# Binding a Transposase Helix, One Substitution at a Time

How does a protein grip an exposed helix on which greasy side chains lie among charged ones? It has to shield hydrocarbon from water without leaving a buried charge unpartnered. That is the problem posed by this transposase from Streptomycetaceae, whose sequence here may be a single domain.

Target: MGTEKRTYDAEFREGAVRIVIETGKPIPEVAEELGVHPGTLHSWVSRWRRNGSASSDRPAPAAPGGRLRDTERAELERLRREMTEKNKRIRELEMERDVFKRCMALWVK

The starting design, an 81-residue minibinder with two main helices: SMEEIRRLKRELDELDVEAVSRLGDAKFWLMKYMAASAKAPSSPRGRRLARKYLRILLRKARKFQDTMEKIEERARELAAA

The predicted pose of the binder on its target:
């Protein structure tokens, strides 16, 4: 049945976990989209949760008294949120591209 | 700069719309190819249709891939900004 084994590099694994955490989609759904067995993705997510997700989320020290005007600070914060949402969207498109390419490989030589 | 970030956001929004459209096209023609390919072993018409649809599919897939490459380039620029 599943005679082919799959090797996933650390970047792919980390991206898959990030998709589950950031989108909140069910693990079986994300696994299907990525071409990964649900048990494998579940294992990666569980490992990430045990590690406490404490990797590089530490905020940088703030400059003393940041002197951006209030309107500029508010706009920068809005832009940062929009870019975070855009990055999530880009990751979704990349996963859809990967699923499509796997379908192509199965049907088109 | 904020100006560069705003430009990249606008370009990524436009590329997103293009990517969705081109992926839809590619998926449609993949389905057409799969259906024709299922008939190809027993039908000369099915083989002819499968070849026709494959050419269209490959063109649509290339257009989608071109858009994804642009998206990935802009994402790298955004990360550096």
């Amino acid at each position: 049945m599943g005679t082919e084994k799959r090797t996933y590099d650390a970047e792919f694994r980390e991206g898959a976990v990030r998709i589950v955490i950031e989108t909140g989609k069910p693990i079986p759904e994300v696994a299907e989209e990525l071409g990964v067995h649900p048990g494998t993705l579940h294992s990666w997510v569980s490992r990430w949760r045990r590690n406490g997700s404490a990797s590089s989320d530490r905020p940088a020290p703030a400059a003393p008294g940041g002197r951006l005007r209030d309107t500029e600070r508010a706009e920068l914060e809005r832009l940062r949120r929009e870019m975070t949402e855009k990055n999530k969207r880009i990751r979704e498109l990349e996963m859809e591209r990967d699923v499509f390419k796997r379908c192509m490989a199965l049907w088109v030589k | 700069s904020m100006e560069e970030i705003r430009r990249l956001k606008r370009e990524l929004d436009e590329l997103d719309v293009e990517a969705v459209s081109r992926l839809g096209d590619a998926k449609f023609w993949l389905m057409k190819y799969m259906a024709a390919s299922a008939k190809a072993p027993s039908s000369p018409r099915g083989r002819r249709l499968a070849r026709k649809y494959l050419r269209i599919l490959l063109r649509k897939a290339r257009k989608f891939q071109d858009t994804m490459e642009k998206i990935e380039e802009r994402a790298r620029e955004l990360a550096a900004a």

Every structure and binding effect described here is computed, and none is measured. Each mutant is built on the best design so far, the incumbent, and compared with it.

## 1. Q65F

Binder Gln65 only grazes target Arg97. What happens with phenylalanine in its place?

Predicted binding is improved, and this mutant becomes the incumbent. Phe65 lies against target Arg97, Phe100 and Lys101, while contact with target Met104 passes from binder Leu57 to Ala61. The ring probably suits both its aromatic neighbour and the hydrocarbon stems of the two basic residues.

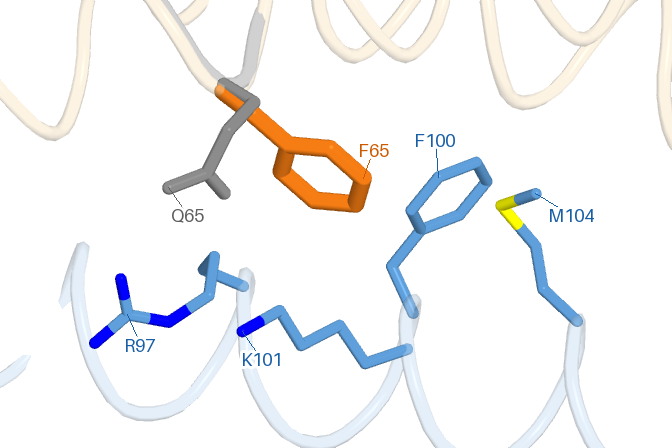
Q65F, with the old side chain gray, the new one orange, and target Arg97, Phe100, Lys101 and Met104 blue. The close-ups each come from a single predicted structure, whose polar contacts are dashed; only those that persist from model to model count as bonds in the text.

## 2. L12K

Binder Leu12 rests on target Lys86 and Ile90. Can lysine do the same job?

Predicted binding is sharply reduced, and no reliable bound arrangement emerges. The substitution likely trades hydrophobic cover for a positive charge beside target Lys86. Leu12 stays.

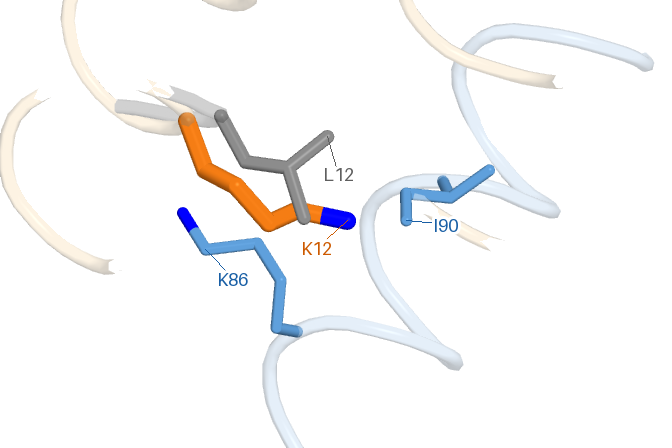
L12K overlaid on the earlier pose, with target Lys86 and Ile90.

## 3. M2V and A61F

Binder Met2 touches target Glu75, Leu76 and Leu79, while binder Ala61 meets target Phe100 and Met104. What if the first shrinks to valine and the second grows to phenylalanine?

The pair greatly reduces predicted binding and is dropped. With no dependable complex to inspect, lost reach at position 2 and crowding at 61 are both plausible, and neither can be singled out.

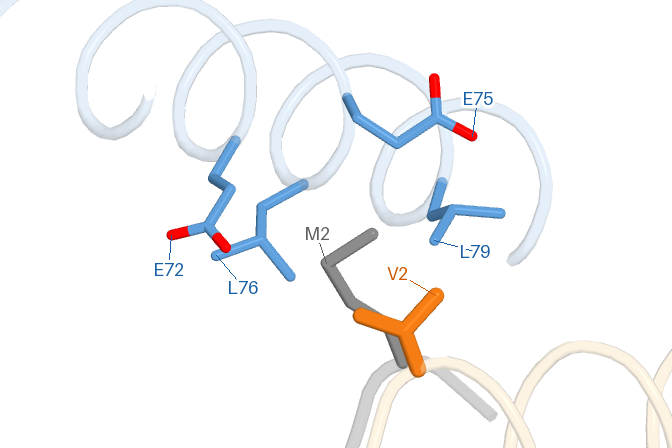
M2V overlaid on the earlier pose, with target Glu72, Glu75, Leu76 and Leu79.

## 4. D13G and E72Q

Binder Asp13 forms a salt bridge with target Lys86. Binder Glu72 forms another with target Arg97, but lies near the like-charged target Glu94. What follows when they become glycine and glutamine?

Predicted binding is reduced, so both acids remain. Gly13 hardly reaches Lys86, while Gln72 hydrogen-bonds to Glu94 and Arg97. Those bonds may not repay the lost salt bridges, and glycine may loosen the helix, but the effects cannot be separated.

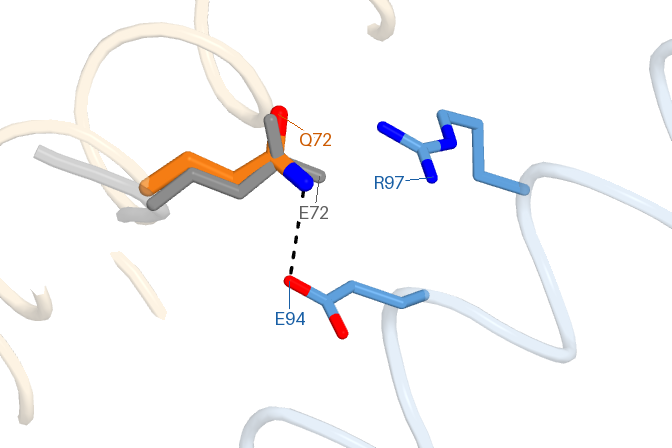
E72Q beside target Glu94 and Arg97.

## 5. L23V

Binder Leu23 spans target Glu96 and Phe100. Does valine, one carbon smaller, serve as well?

Predicted binding is strongly reduced, and the incumbent stands. Val23 still touches Glu96, now joined by binder Lys27, but loses Phe100. Reaching that ring appears to matter, and valine seems too short.

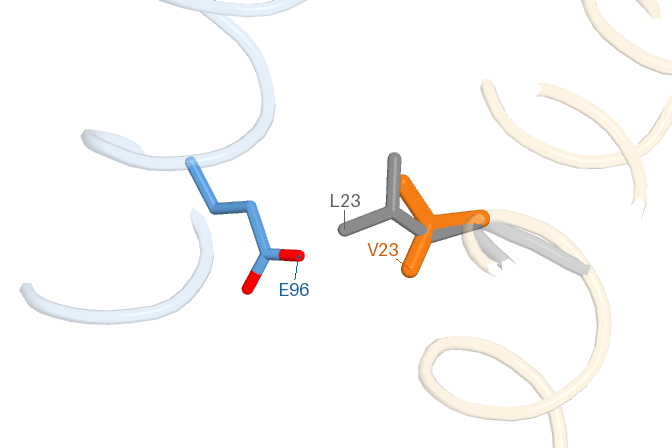
L23V near target Glu96, with the old binder overlaid on the new pose.

## 6. A26L

Binder Ala26 also touches target Phe100. What does the larger leucine bring?

It brings much reduced predicted binding, with no trustworthy placement of the binder. Alanine probably fills a tight space where leucine would push the helices apart, and it is retained.

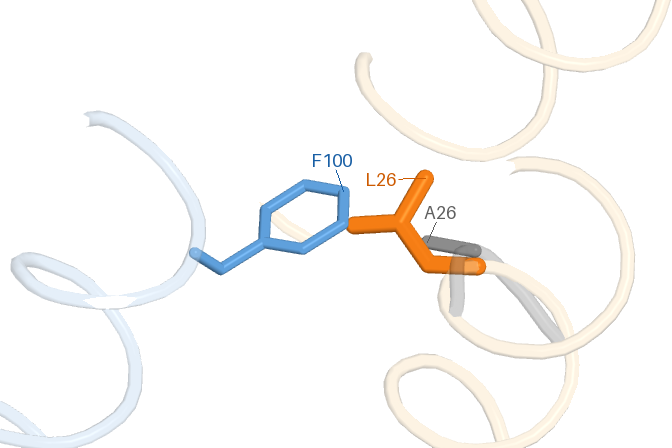
A26L overlaid on the earlier pose, with target Phe100.

## 7. L30I

Binder Leu30 is another neighbour of target Phe100. Does swapping it for its isomer, isoleucine, matter?

Predicted binding is severely reduced, and the docking becomes uncertain. Isoleucine branches closer to the backbone, which may spoil the fit despite equal size and similar greasiness. Leucine keeps its place.

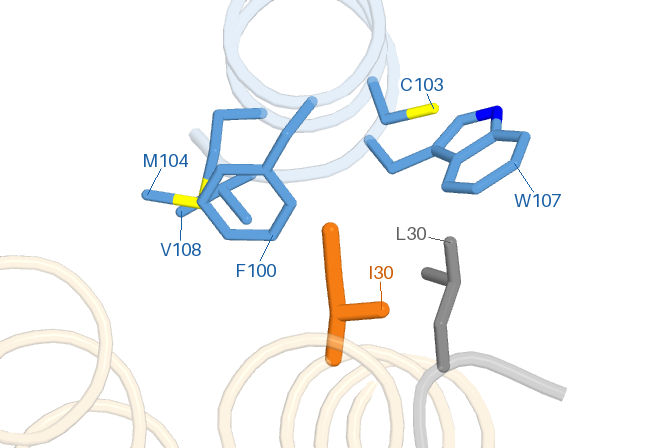
L30I with target Phe100, Cys103, Met104, Trp107 and Val108.

## 8. L58F

Binder Leu58 just brushes target Met104. How does phenylalanine fare here?

Predicted binding is essentially unchanged, and the mutant is set aside. Phe58 covers target Met104 and Val108, and binder Leu57 regains Met104, but binder Tyr33 loses its packing and hydrogen bond with target Trp107. The gains and losses may cancel.

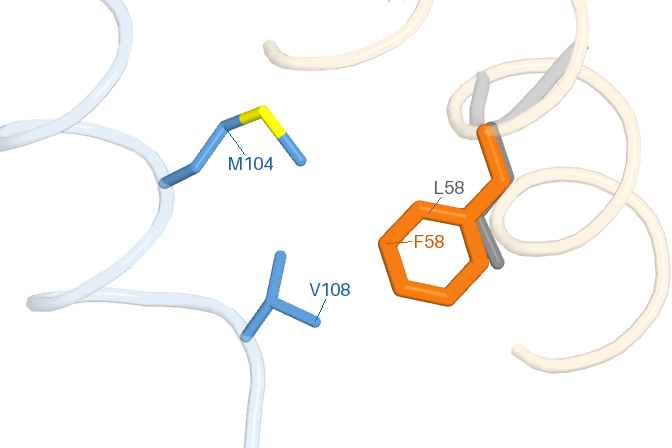
L58F near target Met104 and Val108, with the old binder overlaid on the new pose.

## 9. Y33F

Binder Tyr33 leans on target Trp107 and Val108 and hydrogen-bonds to the Trp107 backbone. What happens when phenylalanine removes the hydroxyl?

The substitution leaves predicted binding about the same. Phe33 keeps both packing partners without the hydrogen bond, suggesting that the bond adds little. The incumbent keeps its tyrosine.

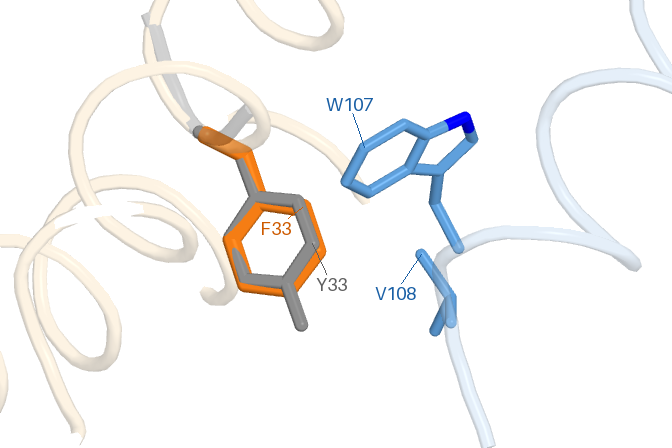
Y33F near target Trp107 and Val108, with the old binder overlaid on the new pose.

## 10. I5V and F65Y

Binder Ile5 contacts target Leu79 and Met83, and binder Phe65 contacts target Arg97, Phe100 and Lys101. What comes of pairing valine at 5 with tyrosine at 65?

Together they improve predicted binding, and both carry forward. Val5 retains only Met83, Tyr65 keeps the ring's partners, and binder Leu57 replaces Ala61 against target Met104. This mutant alone cannot say which substitution helps.

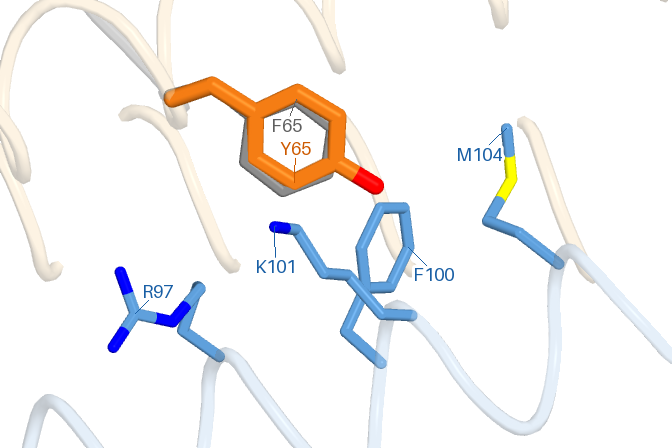
F65Y near target Arg97, Phe100, Lys101 and Met104, with the old binder overlaid on the new pose.

## 11. Y65F

Binder Tyr65 sits against target Arg97, Phe100 and Lys101. What if it returns to phenylalanine while binder Val5 remains?

Predicted binding is reduced, so tyrosine contributes in its own right and stays. The ring's partners are the same, though target Met104 shifts back from binder Leu57 to Ala61. The hydroxyl may suit these charged surroundings, but the contacts offer no clear explanation.

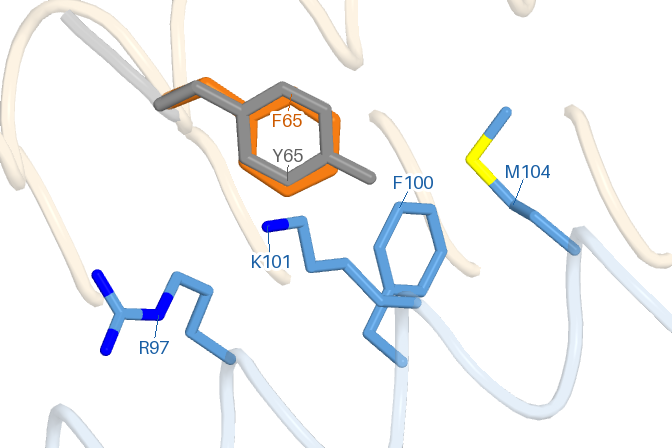
Y65F with target Arg97, Phe100, Lys101 and Met104.

## 12. Y33L and M68A

In the incumbent, binder Tyr33 touches target Val108, and binder Met68 lies across target Leu93, Glu94 and Arg97. Can leucine at 33 and alanine at 68 stand in?

Predicted binding is heavily reduced, no convincing complex forms in the model, and neither substitution is kept. Alanine may leave a hollow in the middle of the interface, although losing the ring at 33 could also be responsible.

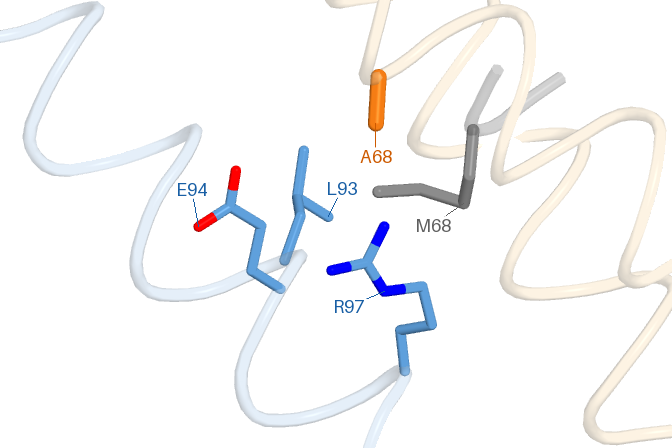
M68A with target Leu93, Glu94 and Arg97.

## 13. P41G

Binder Pro41 sits in a loop without lasting target contact. Does flexible glycine make a difference?

Predicted binding is effectively unchanged, and proline stays. Gly41 likewise makes no stable contact, so the interface seems tolerant of a looser loop.

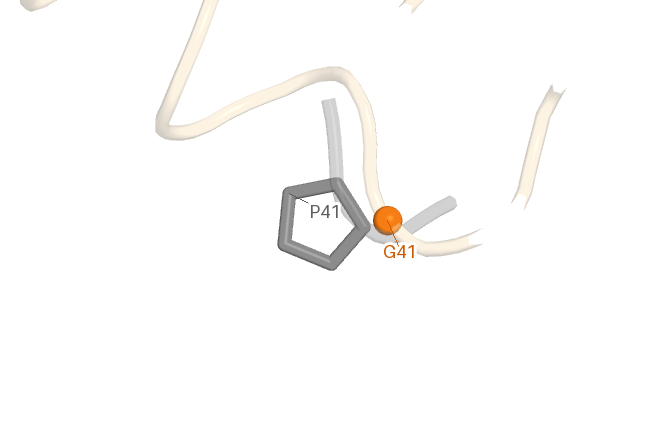
P41G, with no target residue close enough to draw.

## 14. M31Q

Binder Met31 follows Leu30 on the first helix but has no consistent target partner. What does polar glutamine do here?

It leaves predicted binding much as before and is not adopted. Gln31 finds no regular partner either. Successive helical residues point about 100 degrees apart, so this one probably faces away from the site.

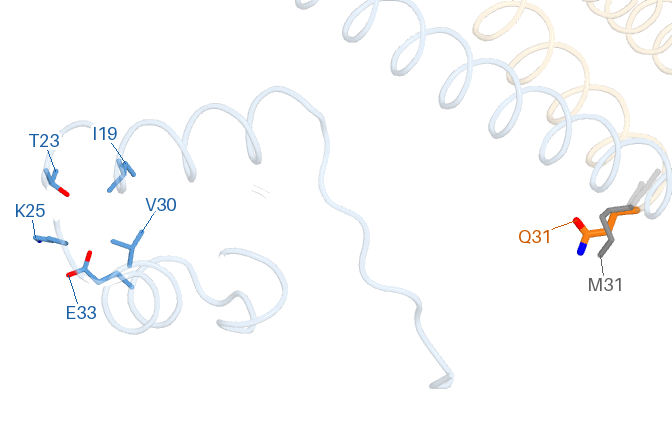
M31Q with target Ile19, Thr23, Lys25, Val30 and Glu33.

## 15. K9L

Binder Lys9 rests against target Glu82. What happens when leucine replaces this positive side chain beside an acid?

Predicted binding is improved, giving a new incumbent. Leu9 contacts target Glu82, Met83 and Lys86, and binder Arg6 gains target Leu79, although binder Asp13 now lies near the like-charged Glu82. Leucine probably covers this hydrocarbon patch better, and lysine had no salt bridge to lose.

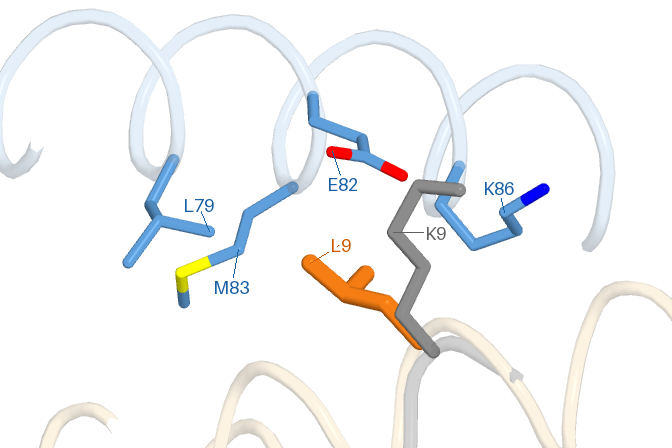
K9L with target Leu79, Glu82, Met83 and Lys86.

## 16. L54D

Binder Leu54 touches target Val108, just beyond the target helix. How is a charged aspartate received?

Predicted binding is roughly unchanged, and leucine remains. Asp54 scarcely reaches Val108, which suggests a dispensable edge contact where a charge can stay in water.

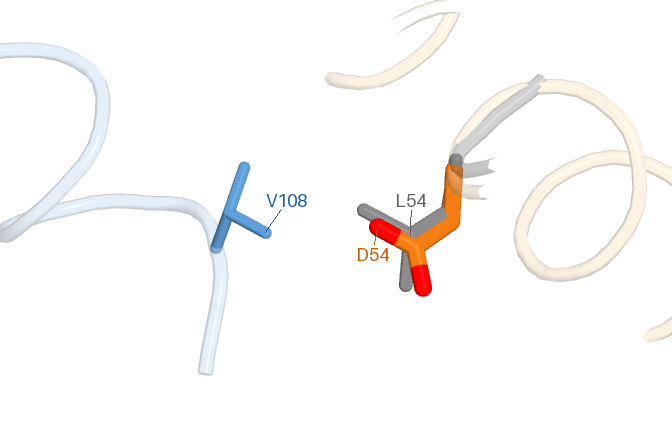
L54D near target Val108, with the old binder overlaid on the new pose.

## What the target wants

The best design of the series is mutant 15, which differs from the start by I5V, K9L and Q65Y. Its predicted binding is greatly improved over the start, and its interface is modelled with confidence.

Its sequence: SMEEVRRLLRELDELDVEAVSRLGDAKFWLMKYMAASAKAPSSPRGRRLARKYLRILLRKARKFYDTMEKIEERARELAAA

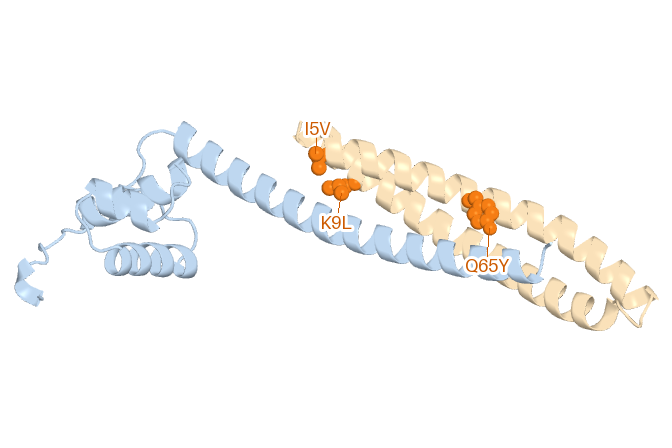
The final complex, with the target pale blue, the binder pale orange, and the I5V, K9L and Q65Y side chains as orange spheres.

The predictions favor a closely fitted cradle around target Phe100: leucine's reach at binder position 23, small alanine at 26, leucine's shape at 30, and an aromatic ring at 65, preferably tyrosine. Along target Met83, Lys86 and Ile90, they favor leucine over lysine at binder positions 9 and 12.

They also favor keeping binder Met2, Ala61, Met68 and the salt-bridging Asp13 and Glu72, though that evidence comes only from paired substitutions. Binder positions 31, 41, 54 and 58 tolerate the changes tried, and 33 accepts either tyrosine or phenylalanine. The things to avoid, by these predictions, are positive charge facing target Lys86 and changes of size or branching in the aliphatic residues around target Phe100.